Fitting an antibody to the loops and arginines of an acylphosphatase

This site on a Eubacteriales acylphosphatase posed a mixed chemical problem. Exposed aromatic rings needed shelter from water, while nearby arginines and glycine-rich loops needed polar partners. The binder was an antibody Fv, numbered here sequentially along each chain. All structures and binding effects were model predictions, so experiments might show something different.

Target sequence: MIRKHLYVMGRVQGVGFRFFAQRQAAAFHLSGYVQNLDNGMVELEIQGEPEDIEKFLLAVSRGTTWIQPERIWQEDMPVTPESGFYRKG

Starting heavy and light chains: VH: QVQLVQSGAEVKKPGASVKVSCKASGYTFTKFWIQWVRQAPGQGLEWMGEINPRDGTTEYTENFKDRVTMTRDTSTSTVYMELSSLRSEDTAVYYCARPPGDPGLPNGLAVWGQGTLVTVSS VL: DIQMTQSPSSLSASVGDRVTITCGASENIDDDLNWYQQKPGKAPKLLIYGASTLEDGVPSRFSGSGSGTDFTLTISSLQPEDFATYYCQNVYSGLATFGQGTKVEIK

This is the structural model for those sequences.
Amino acid sequence: MIRKHLYVMGRVQGVGFRFFAQRQAAAFHLSGYVQNLDNGMVELEIQGEPEDIEKFLLAVSRGTTWIQPERIWQEDMPVTPESGFYRKG
Amino acid sequence: QVQLVQSGAEVKKPGASVKVSCKASGYTFTKFWIQWVRQAPGQGLEWMGEINPRDGTTEYTENFKDRVTMTRDTSTSTVYMELSSLRSEDTAVYYCARPPGDPGLPNGLAVWGQGTLVTVSS
Amino acid sequence: DIQMTQSPSSLSASVGDRVTITCGASENIDDDLNWYQQKPGKAPKLLIYGASTLEDGVPSRFSGSGSGTDFTLTISSLQPEDFATYYCQNVYSGLATFGQGTKVEIK
């Protein structure tokens, strides 16, 4: 089990990203949160098995018609007791 | 200039299939998903699904998932939408569309194909 | 599925009028909403995405507002080229749905 902090840049606000992230996190059994930032980025923390996190990152990078990520910044962080994945803010 | 050019009108019988092409030009084909939207005569817009030209990943609405197949050919910068088991209510204009890119860049505007009329009649 | 309901279904207006079209969602879709204009025999044209962001080249007389379930497209001073049908589109769930359309006709 690992935890990652993410910043996603591109056309990622106003395009259904947070719901998409919740759906993907549920599918890959990840906990954490997703949050729009005032600077136009989306911030996430995701926690789960490394293989599941890789599947989540692939899904985010693929996007959808409207979700167009251009860059994903990621950094490892300590795990924490948590269940579920929620929208923060 | 960014363009999506679709194949010509088709007339089909019930039970047949139709394959509509959508050729992209003027931008990096694999950068943007292509969506398909149809419009029956005198009716509103109906979203059918989308395809990522980079890897061929698709998403379809529930109404179409059992009858639609979207594919692409990166060597010709073309996406295809095939609809099978045609019925009279599938008579519509079928559009392909690309979303807007980055604001202010040459490829920044949303683009629609000109539409392809598919008529299904006995 | 998220239902999108536009109001009114049609309206008649004169050049220079302020026109307001509404779009209601059956559940919260944040600001994940687009507006399109379509003229007879033509493909739809994207006007607004993210509820309020104008596409490049769209005249500033068009504006969008709202979030959650209630959204508005406003044309501040109707021009002859604005007589068309307008559609909202939800993009919240990734499986887009359109409203039924609002036809703006010349009075």
């Amino acid at each position: 089990m690992i935890r990652k902090h993410l910043y996603v840049m591109g056309r990622v606000q106003g395009v259904g990203f947070r719901f998409f992230a919740q759906r993907q996190a549920a599918a890959f059994h990840l906990s954490g949160y997703v949050q729009n930032l005032d600077n136009g980025m989306v911030e996430l923390e995701i926690q789960g098995e490394p293989e599941d996190i890789e599947k989540f990152l692939l899904a985010v990078s693929r996007g959808t018609t409207w979700i167009q990520p251009e860059r994903i910044w990621q950094e490892d962080m300590p795990v924490t007791p948590e269940s579920g994945f929620y929208r923060k803010g | 200039q960014v363009q999506l050019v679709q194949s010509g009108a088709e007339v089909k019988k019930p039970g047949a299939s139709v394959k509509v092409s959508c050729k992209a030009s003027g931008y990096t084909f694999t950068k943007f998903w292509i969506q398909w939207v149809r419009q029956a005569p005198g009716q509103g817009l109906e979203w059918m699904g989308e395809i990522n030209p980079r890897d061929g990943t698709t998403e379809y609405t529930e109404n179409f998932k059992d009858r639609v197949t979207m594919t692409r050919d990166t060597s010709t910068s073309t996406v295809y939408m095939e609809l099978s088991s045609l019925r009279s209510e599938d008579t519509a204009v079928y559009y392909c569309a690309r979303p807007p890119g980055d604001p202010g860049l040459p490829n920044g505007l949303a683009v629609w194909g000109q539409g392809t009329l598919v008529t299904v009649s006995s | 599925d998220i239902q999108m309901t536009q109001s009114p279904s049609s309206l008649s207006a004169s050049v220079g009028d302020r026109v307001t079209i509404t779009c209601g969602a059956s559940e919260n879709i944040d600001d994940d909403l687009n507006w399109y204009q379509q003229k007879p025999g033509k493909a739809p044209k994207l006007l607004i995405y993210g509820a309020s962001t104008l596409e490049d080249g769209v005249p500033s007389r068009f504006s969008g507002s709202g979030s959650g379930t209630d959204f508005t497209l406003t044309i501040s001073s109707l021009q002859p080229e604005d007589f068309a049908t307008y559609y909202c589109q939800n993009v919240y769930s990734g499986l887009a749905t359109f409203g039924q359309g609002t036809k703006v006709e010349i009075k």

Each mutant was compared with the parent sequence, the best design up to that point. Residues labelled heavy or light belong to the antibody, and all others to the target.

The first mutant was heavy W33Q + light D30E. The tryptophan had lain along R62 to T65, hydrogen bonding to the backbone, and the aspartate had formed salt bridges with R18 and R87. Against the parent sequence, predicted binding was far weaker. No reliable pose emerged, leaving the cause unclear.

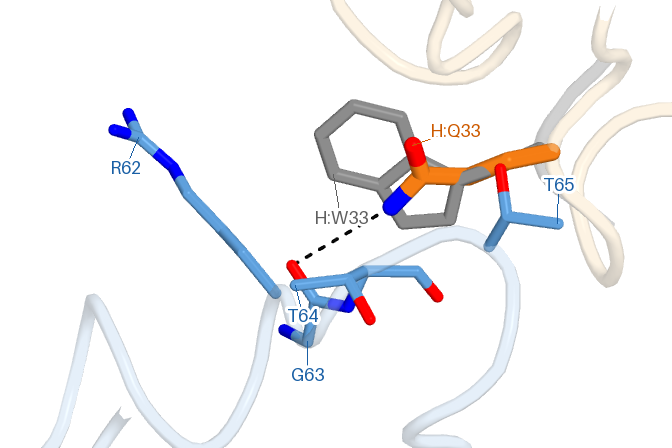
Heavy W33Q beside R62 to T65, with the old side chain gray, the new one orange and target residues blue. Each close-up shows one of several predicted models, with close polar atoms joined by dashes; some don't hold up in repeat predictions, and the text doesn't count them.

In heavy G101N + D102G, the glycine's backbone had hydrogen bonded to R11, and the aspartate had sat near the like-charged E70. The pair hurt computed binding badly. The model could not place this mutant, but any relief of repulsion apparently failed to offset other costs.

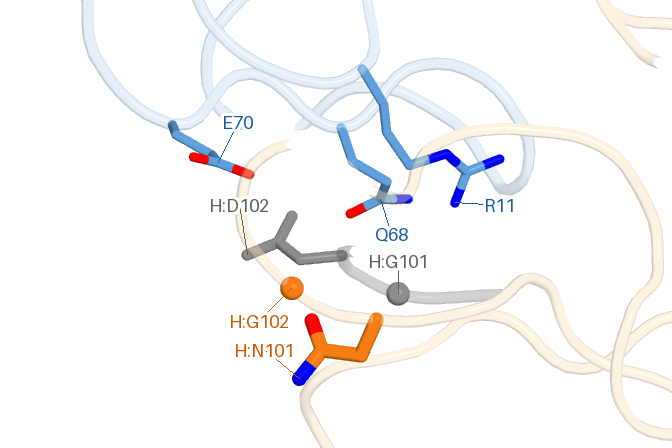
Heavy G101N + D102G near R11, Q68 and E70.

Light V91G + S93T + L95V altered a valine touching V15 and W66, a serine touching F19 and bonded through its backbone to R23, and a leucine without lasting contact. With these present, the antibody's hold was predicted to loosen greatly. The pose was uncertain, though glycine plausibly left a hollow beside W66.

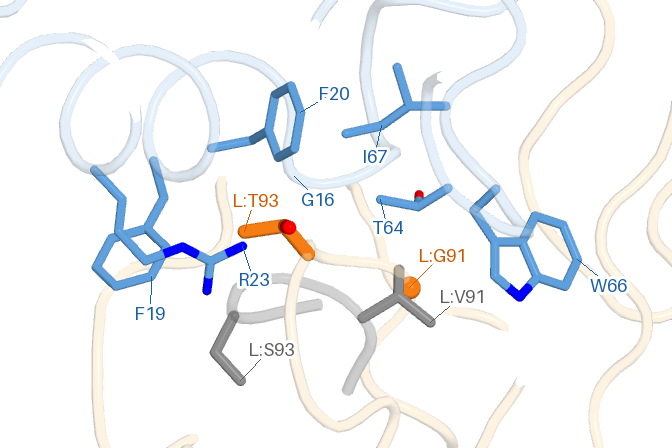
Light V91G + S93T laid onto the earlier design's pose, near F19, R23 and W66.

Heavy G101S + light Y92R replaced the glycine bonded to R11 and a tyrosine that rested on F19 and hydrogen bonded to R87. This mutant was predicted to engage the target far less tightly. No dependable structure resulted, but an arginine facing R87 may have been repelled.

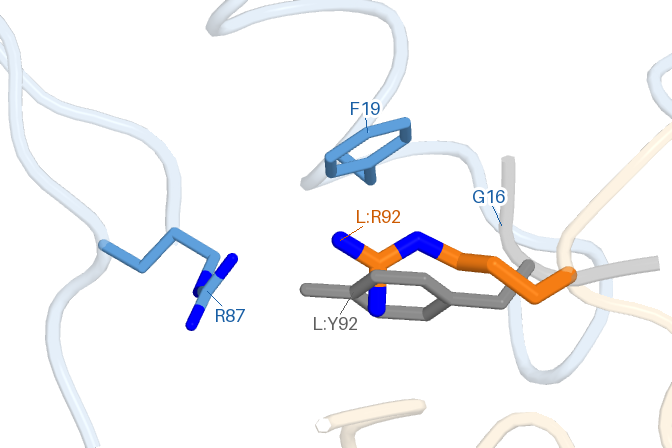
Light Y92R near G16, F19 and R87.

Heavy W33F + A110M changed the tryptophan along R62 to T65 and an alanine with no steady contact. The modelled complex seemed more tightly bound, and this became the parent sequence. Phenylalanine still covered G63 to T65, giving up R62 and the hydrogen bonds, while methionine reached W66. Burying more of that ring may have outweighed the losses.

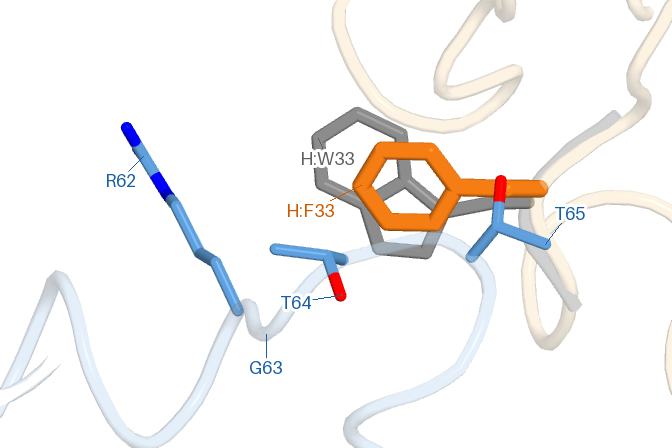
Heavy W33F beside R62 to T65.

Heavy F32Q + G101S replaced a ring lying against Q68 and the glycine bonded to R11. Predicted binding was weaker than the parent's. Glutamine hydrogen bonded to Q68 and serine kept the backbone bond, so the cost may have come from lost packing or loop strain.

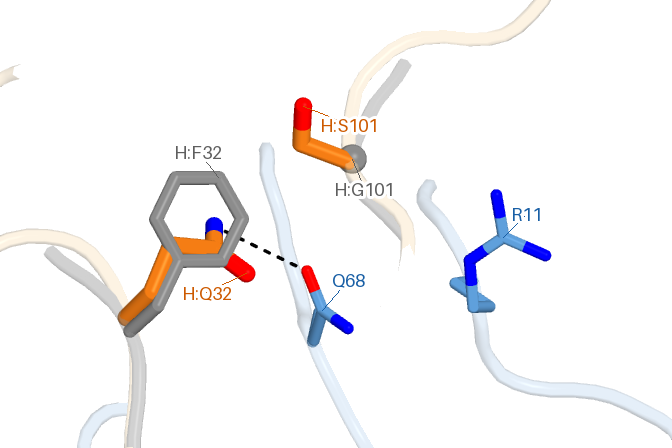
Heavy F32Q + G101S near R11 and Q68.

Next came heavy G101E + light Y49H + Y92F. The glycine and light Y49 had contacted R11, and light Y92 had met F19 and R87. The combination severely hurt predicted binding. With no trustworthy pose, the loss could not be assigned to one replacement.

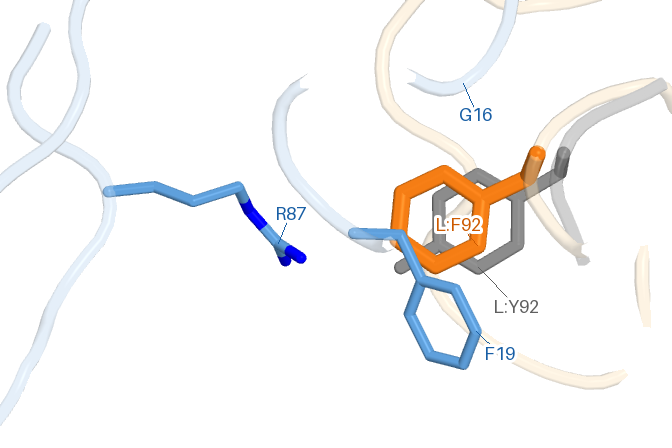
Light Y92F near G16, F19 and R87.

In heavy P100D + G101P + light E55D, all the old residues had contacted R11, with the proline also meeting W66 and Q68. The modelled grip loosened sharply. The pose was unresolved, but moving a rigid proline along the loop could have distorted its backbone.

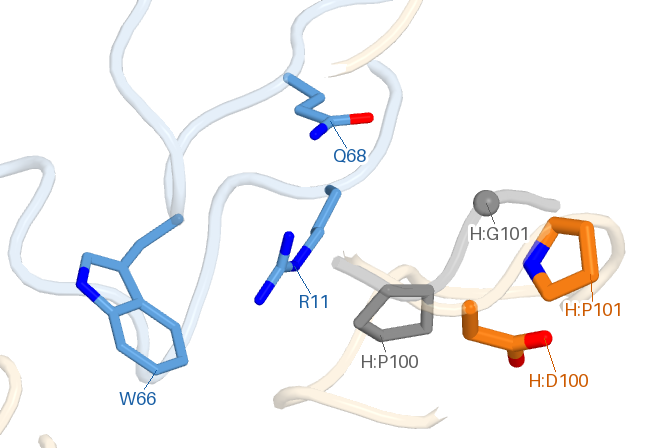
Heavy P100D + G101P near R11, W66 and Q68.

Heavy D102L + light D31E changed the aspartate near E70 and another paired with R18. This mutant was predicted to bind more tightly and became the parent sequence. Leucine settled against G10, R11 and E70, while glutamate kept the R18 salt bridge. Trading charge repulsion for nonpolar contact was a likely reason, although the replacements were not tested separately.

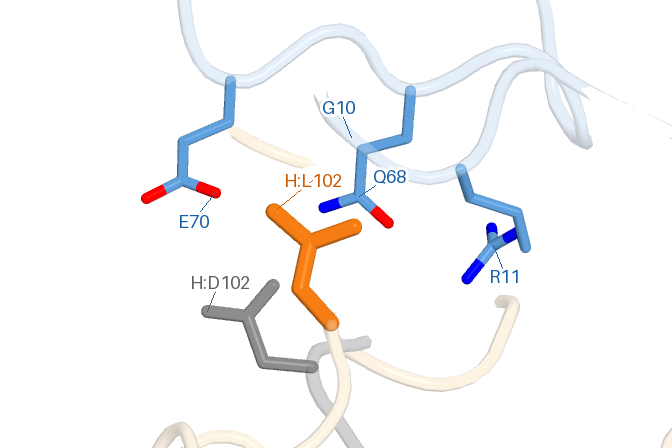
Heavy D102L among G10, R11, Q68 and E70.

Heavy F32G + light D30E + Y92F altered the contacts with Q68, the R18 and R87 pair, and F19, respectively. The computed complex seemed much more loosely bound. Both light replacements kept their partners, but glycine left Q68 and heavy L102 slipped off G10 and R11. The missing ring may have supported the neighboring loop.

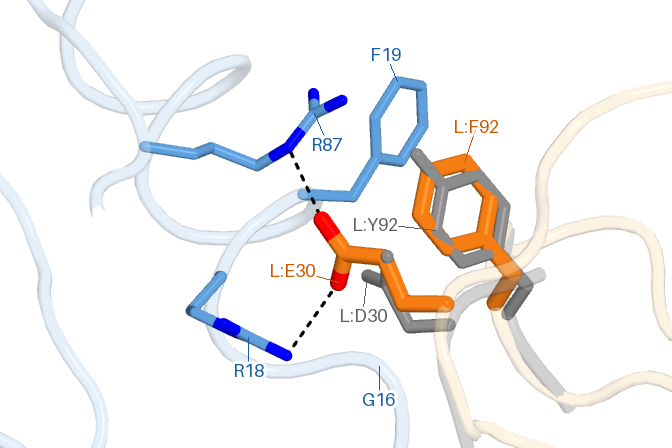
Light D30E + Y92F near R18, F19 and R87.

In heavy N52D + light V91Y, the asparagine had grazed R62 and the valine had nestled against V15 and W66. Predicted binding was far weaker. Aspartate gained a salt bridge to R62, and tyrosine reached T64, T65 and W66 but left V15. These additions did not explain the decline, though the ring may have been too bulky.

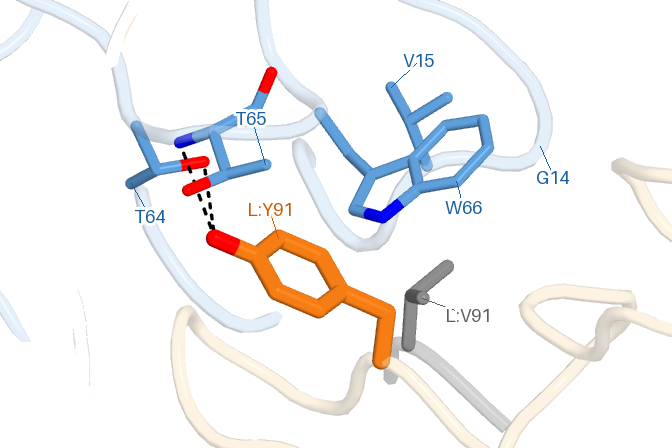
Light V91Y near V15, T64, T65 and W66.

Heavy P100G + light S93G removed a proline against R11 and W66 and a serine against F19. This hurt computed binding greatly. No convincing pose was found, perhaps because the glycines made both loops too flexible.

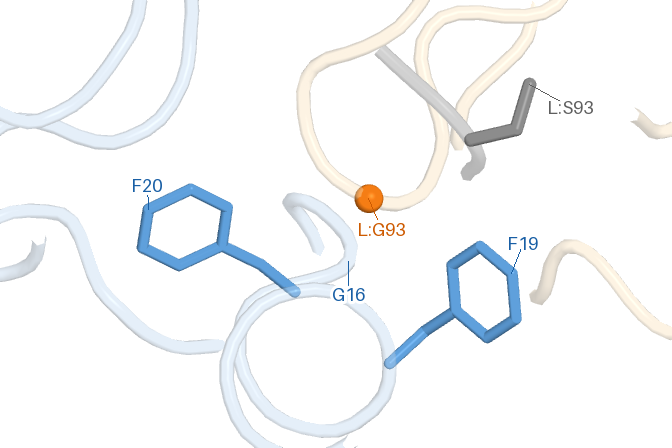
Light S93G near G16, F19 and F20.

Heavy M110A + light E31D + S93T changed residues touching W66, R18 and F19, respectively. With these present, the hold was expected to loosen. The light replacements kept their partners, whereas alanine lost W66, as did light Y49. That fitted a benefit from covering the tryptophan, without isolating it.

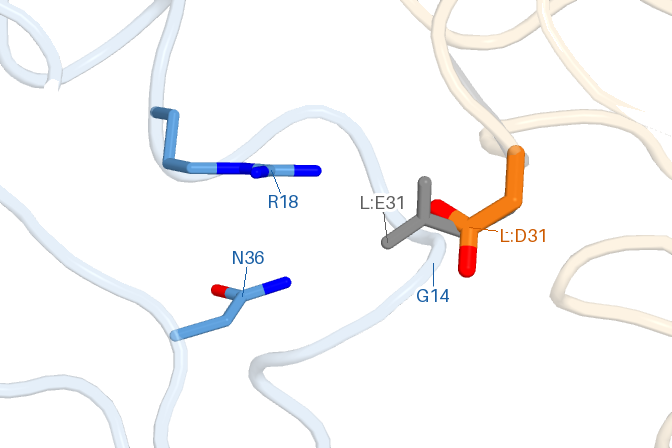
Light E31D near G14, R18 and N36.

Heavy F32R + light E31Y replaced the ring against Q68 and the glutamate paired with R18. The mutant engaged the target far less tightly in the prediction. Arginine hydrogen bonded to Q68, and tyrosine met G14 and N36. These contacts probably could not repay the lost salt bridge and reduced heavy-chain contact with R11.

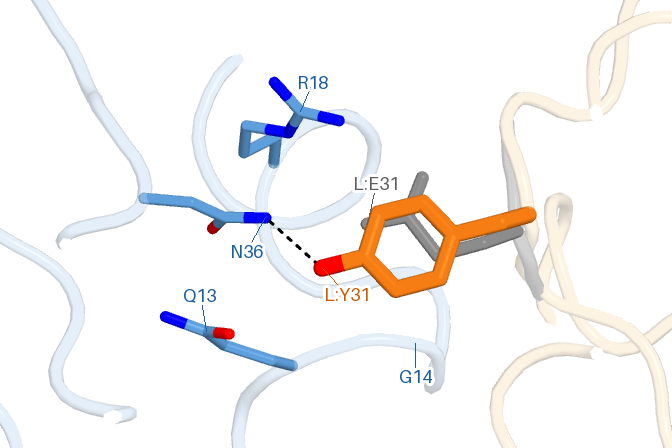
Light E31Y near G14, R18 and N36.

In heavy P100V + light N34Y + V91L, all the old residues had touched W66, with the proline also meeting R11 and the valine V15. The modelled complex seemed far looser. The larger light side chains still reached W66, but heavy V100, heavy M110, light L46 and light Y49 did not, suggesting an overcrowded pocket.

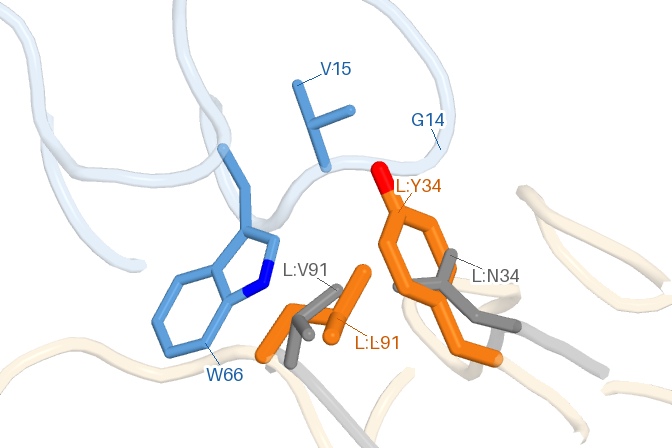
Light N34Y + V91L near G14, V15 and W66.

Light N34L + Y49M + S93D changed an asparagine against W66, a tyrosine against R11 and W66, and a serine against F19. Predicted binding was stronger, and this became the parent sequence. Each position kept its partners, and heavy P99 joined W66, although heavy F32 left Q68. A snug, less polar lining probably suited the tryptophan, but the credit could not be divided.

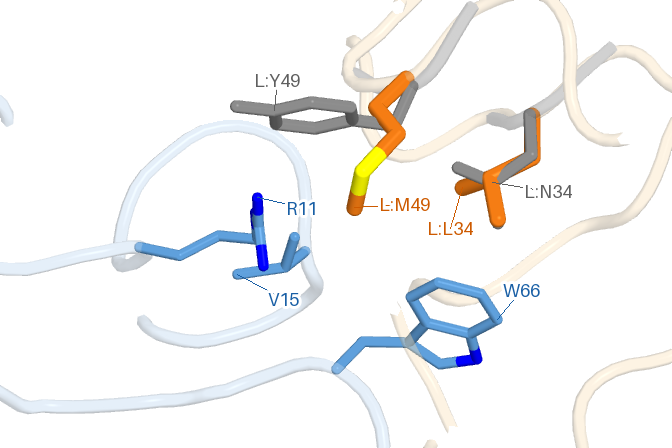
Light N34L + Y49M near R11, V15 and W66.

Heavy F33V + light G50A altered the ring over G63 to T65 and a glycine brushing G14. The pair neither helped nor hurt predicted binding appreciably, so the parent sequence stayed. Valine still covered T64 and T65, and alanine only skimmed G14, suggesting that heavy position 33 did not require an aromatic ring.

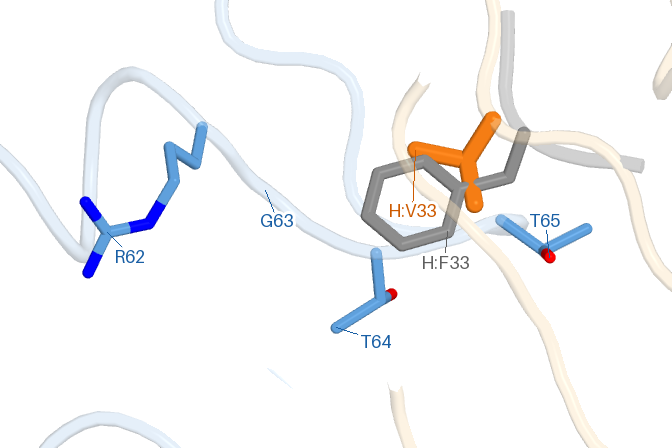
Heavy F33V beside R62 to T65.

In heavy P100G + G101A, both old backbones had hydrogen bonded to R11, and the proline had also met W66 and Q68. The hold was predicted to loosen. The Q68 bond survived, but the R11 bonds and this contact with W66 vanished, probably because the turn depended on proline and glycine.

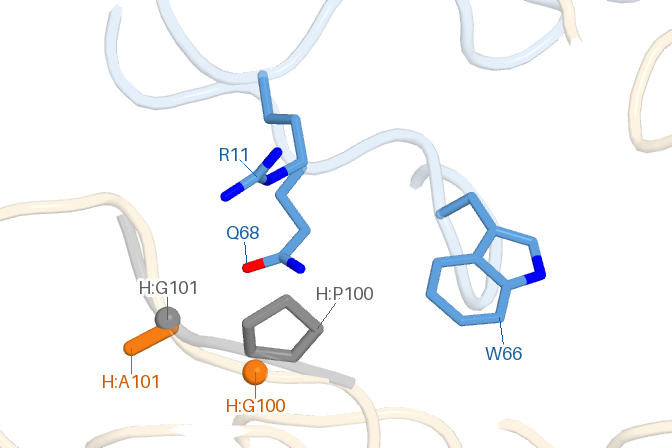
Heavy P100G + G101A near R11, W66 and Q68.

The best design carried heavy W33F + D102L + A110M and light D31E + N34L + Y49M + S93D. It was predicted to bind far better than the start, with a confidently modelled interface.

Final heavy and light chains: VH: QVQLVQSGAEVKKPGASVKVSCKASGYTFTKFFIQWVRQAPGQGLEWMGEINPRDGTTEYTENFKDRVTMTRDTSTSTVYMELSSLRSEDTAVYYCARPPGLPGLPNGLMVWGQGTLVTVSS VL: DIQMTQSPSSLSASVGDRVTITCGASENIDEDLLWYQQKPGKAPKLLIMGASTLEDGVPSRFSGSGSGTDFTLTISSLQPEDFATYYCQNVYDGLATFGQGTKVEIK

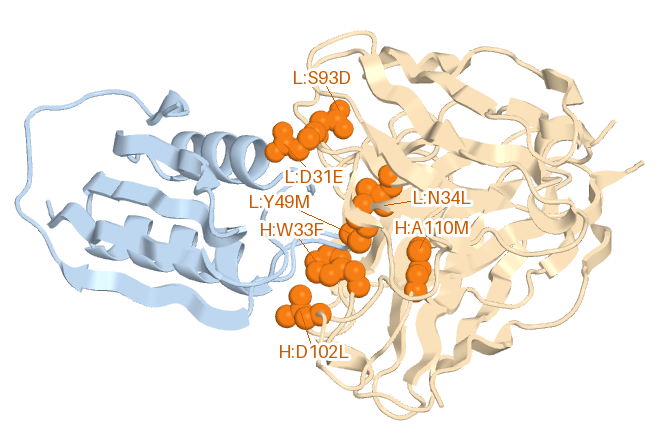
The final complex, with the target pale blue, the antibody pale orange and changed side chains as orange spheres.

Overall, the predictions favored a nonpolar pocket around W66, built from heavy P99, P100 and M110 and light L34, L46, M49 and V91. They favored the heavy P100 and G101 turn for backbone bonds to R11 and Q68, leucine at heavy 102 beside E70, and phenylalanine or valine at heavy 33 over T64 and T65.

Around that core, the preferred design placed acids at light 30 and 31 toward R18, at heavy 55 toward R62, at heavy 50 toward T65 and at light 32 toward the V15 and G16 backbone. Light Y92 offered a ring to F19 and a hydroxyl to R87.

The predictions argued against an acid beside E70, a positive charge facing R87, resizing light V91, and replacing heavy F32, P100 or G101. Because every replacement was tested alongside others, these preferences remained inferences from combinations.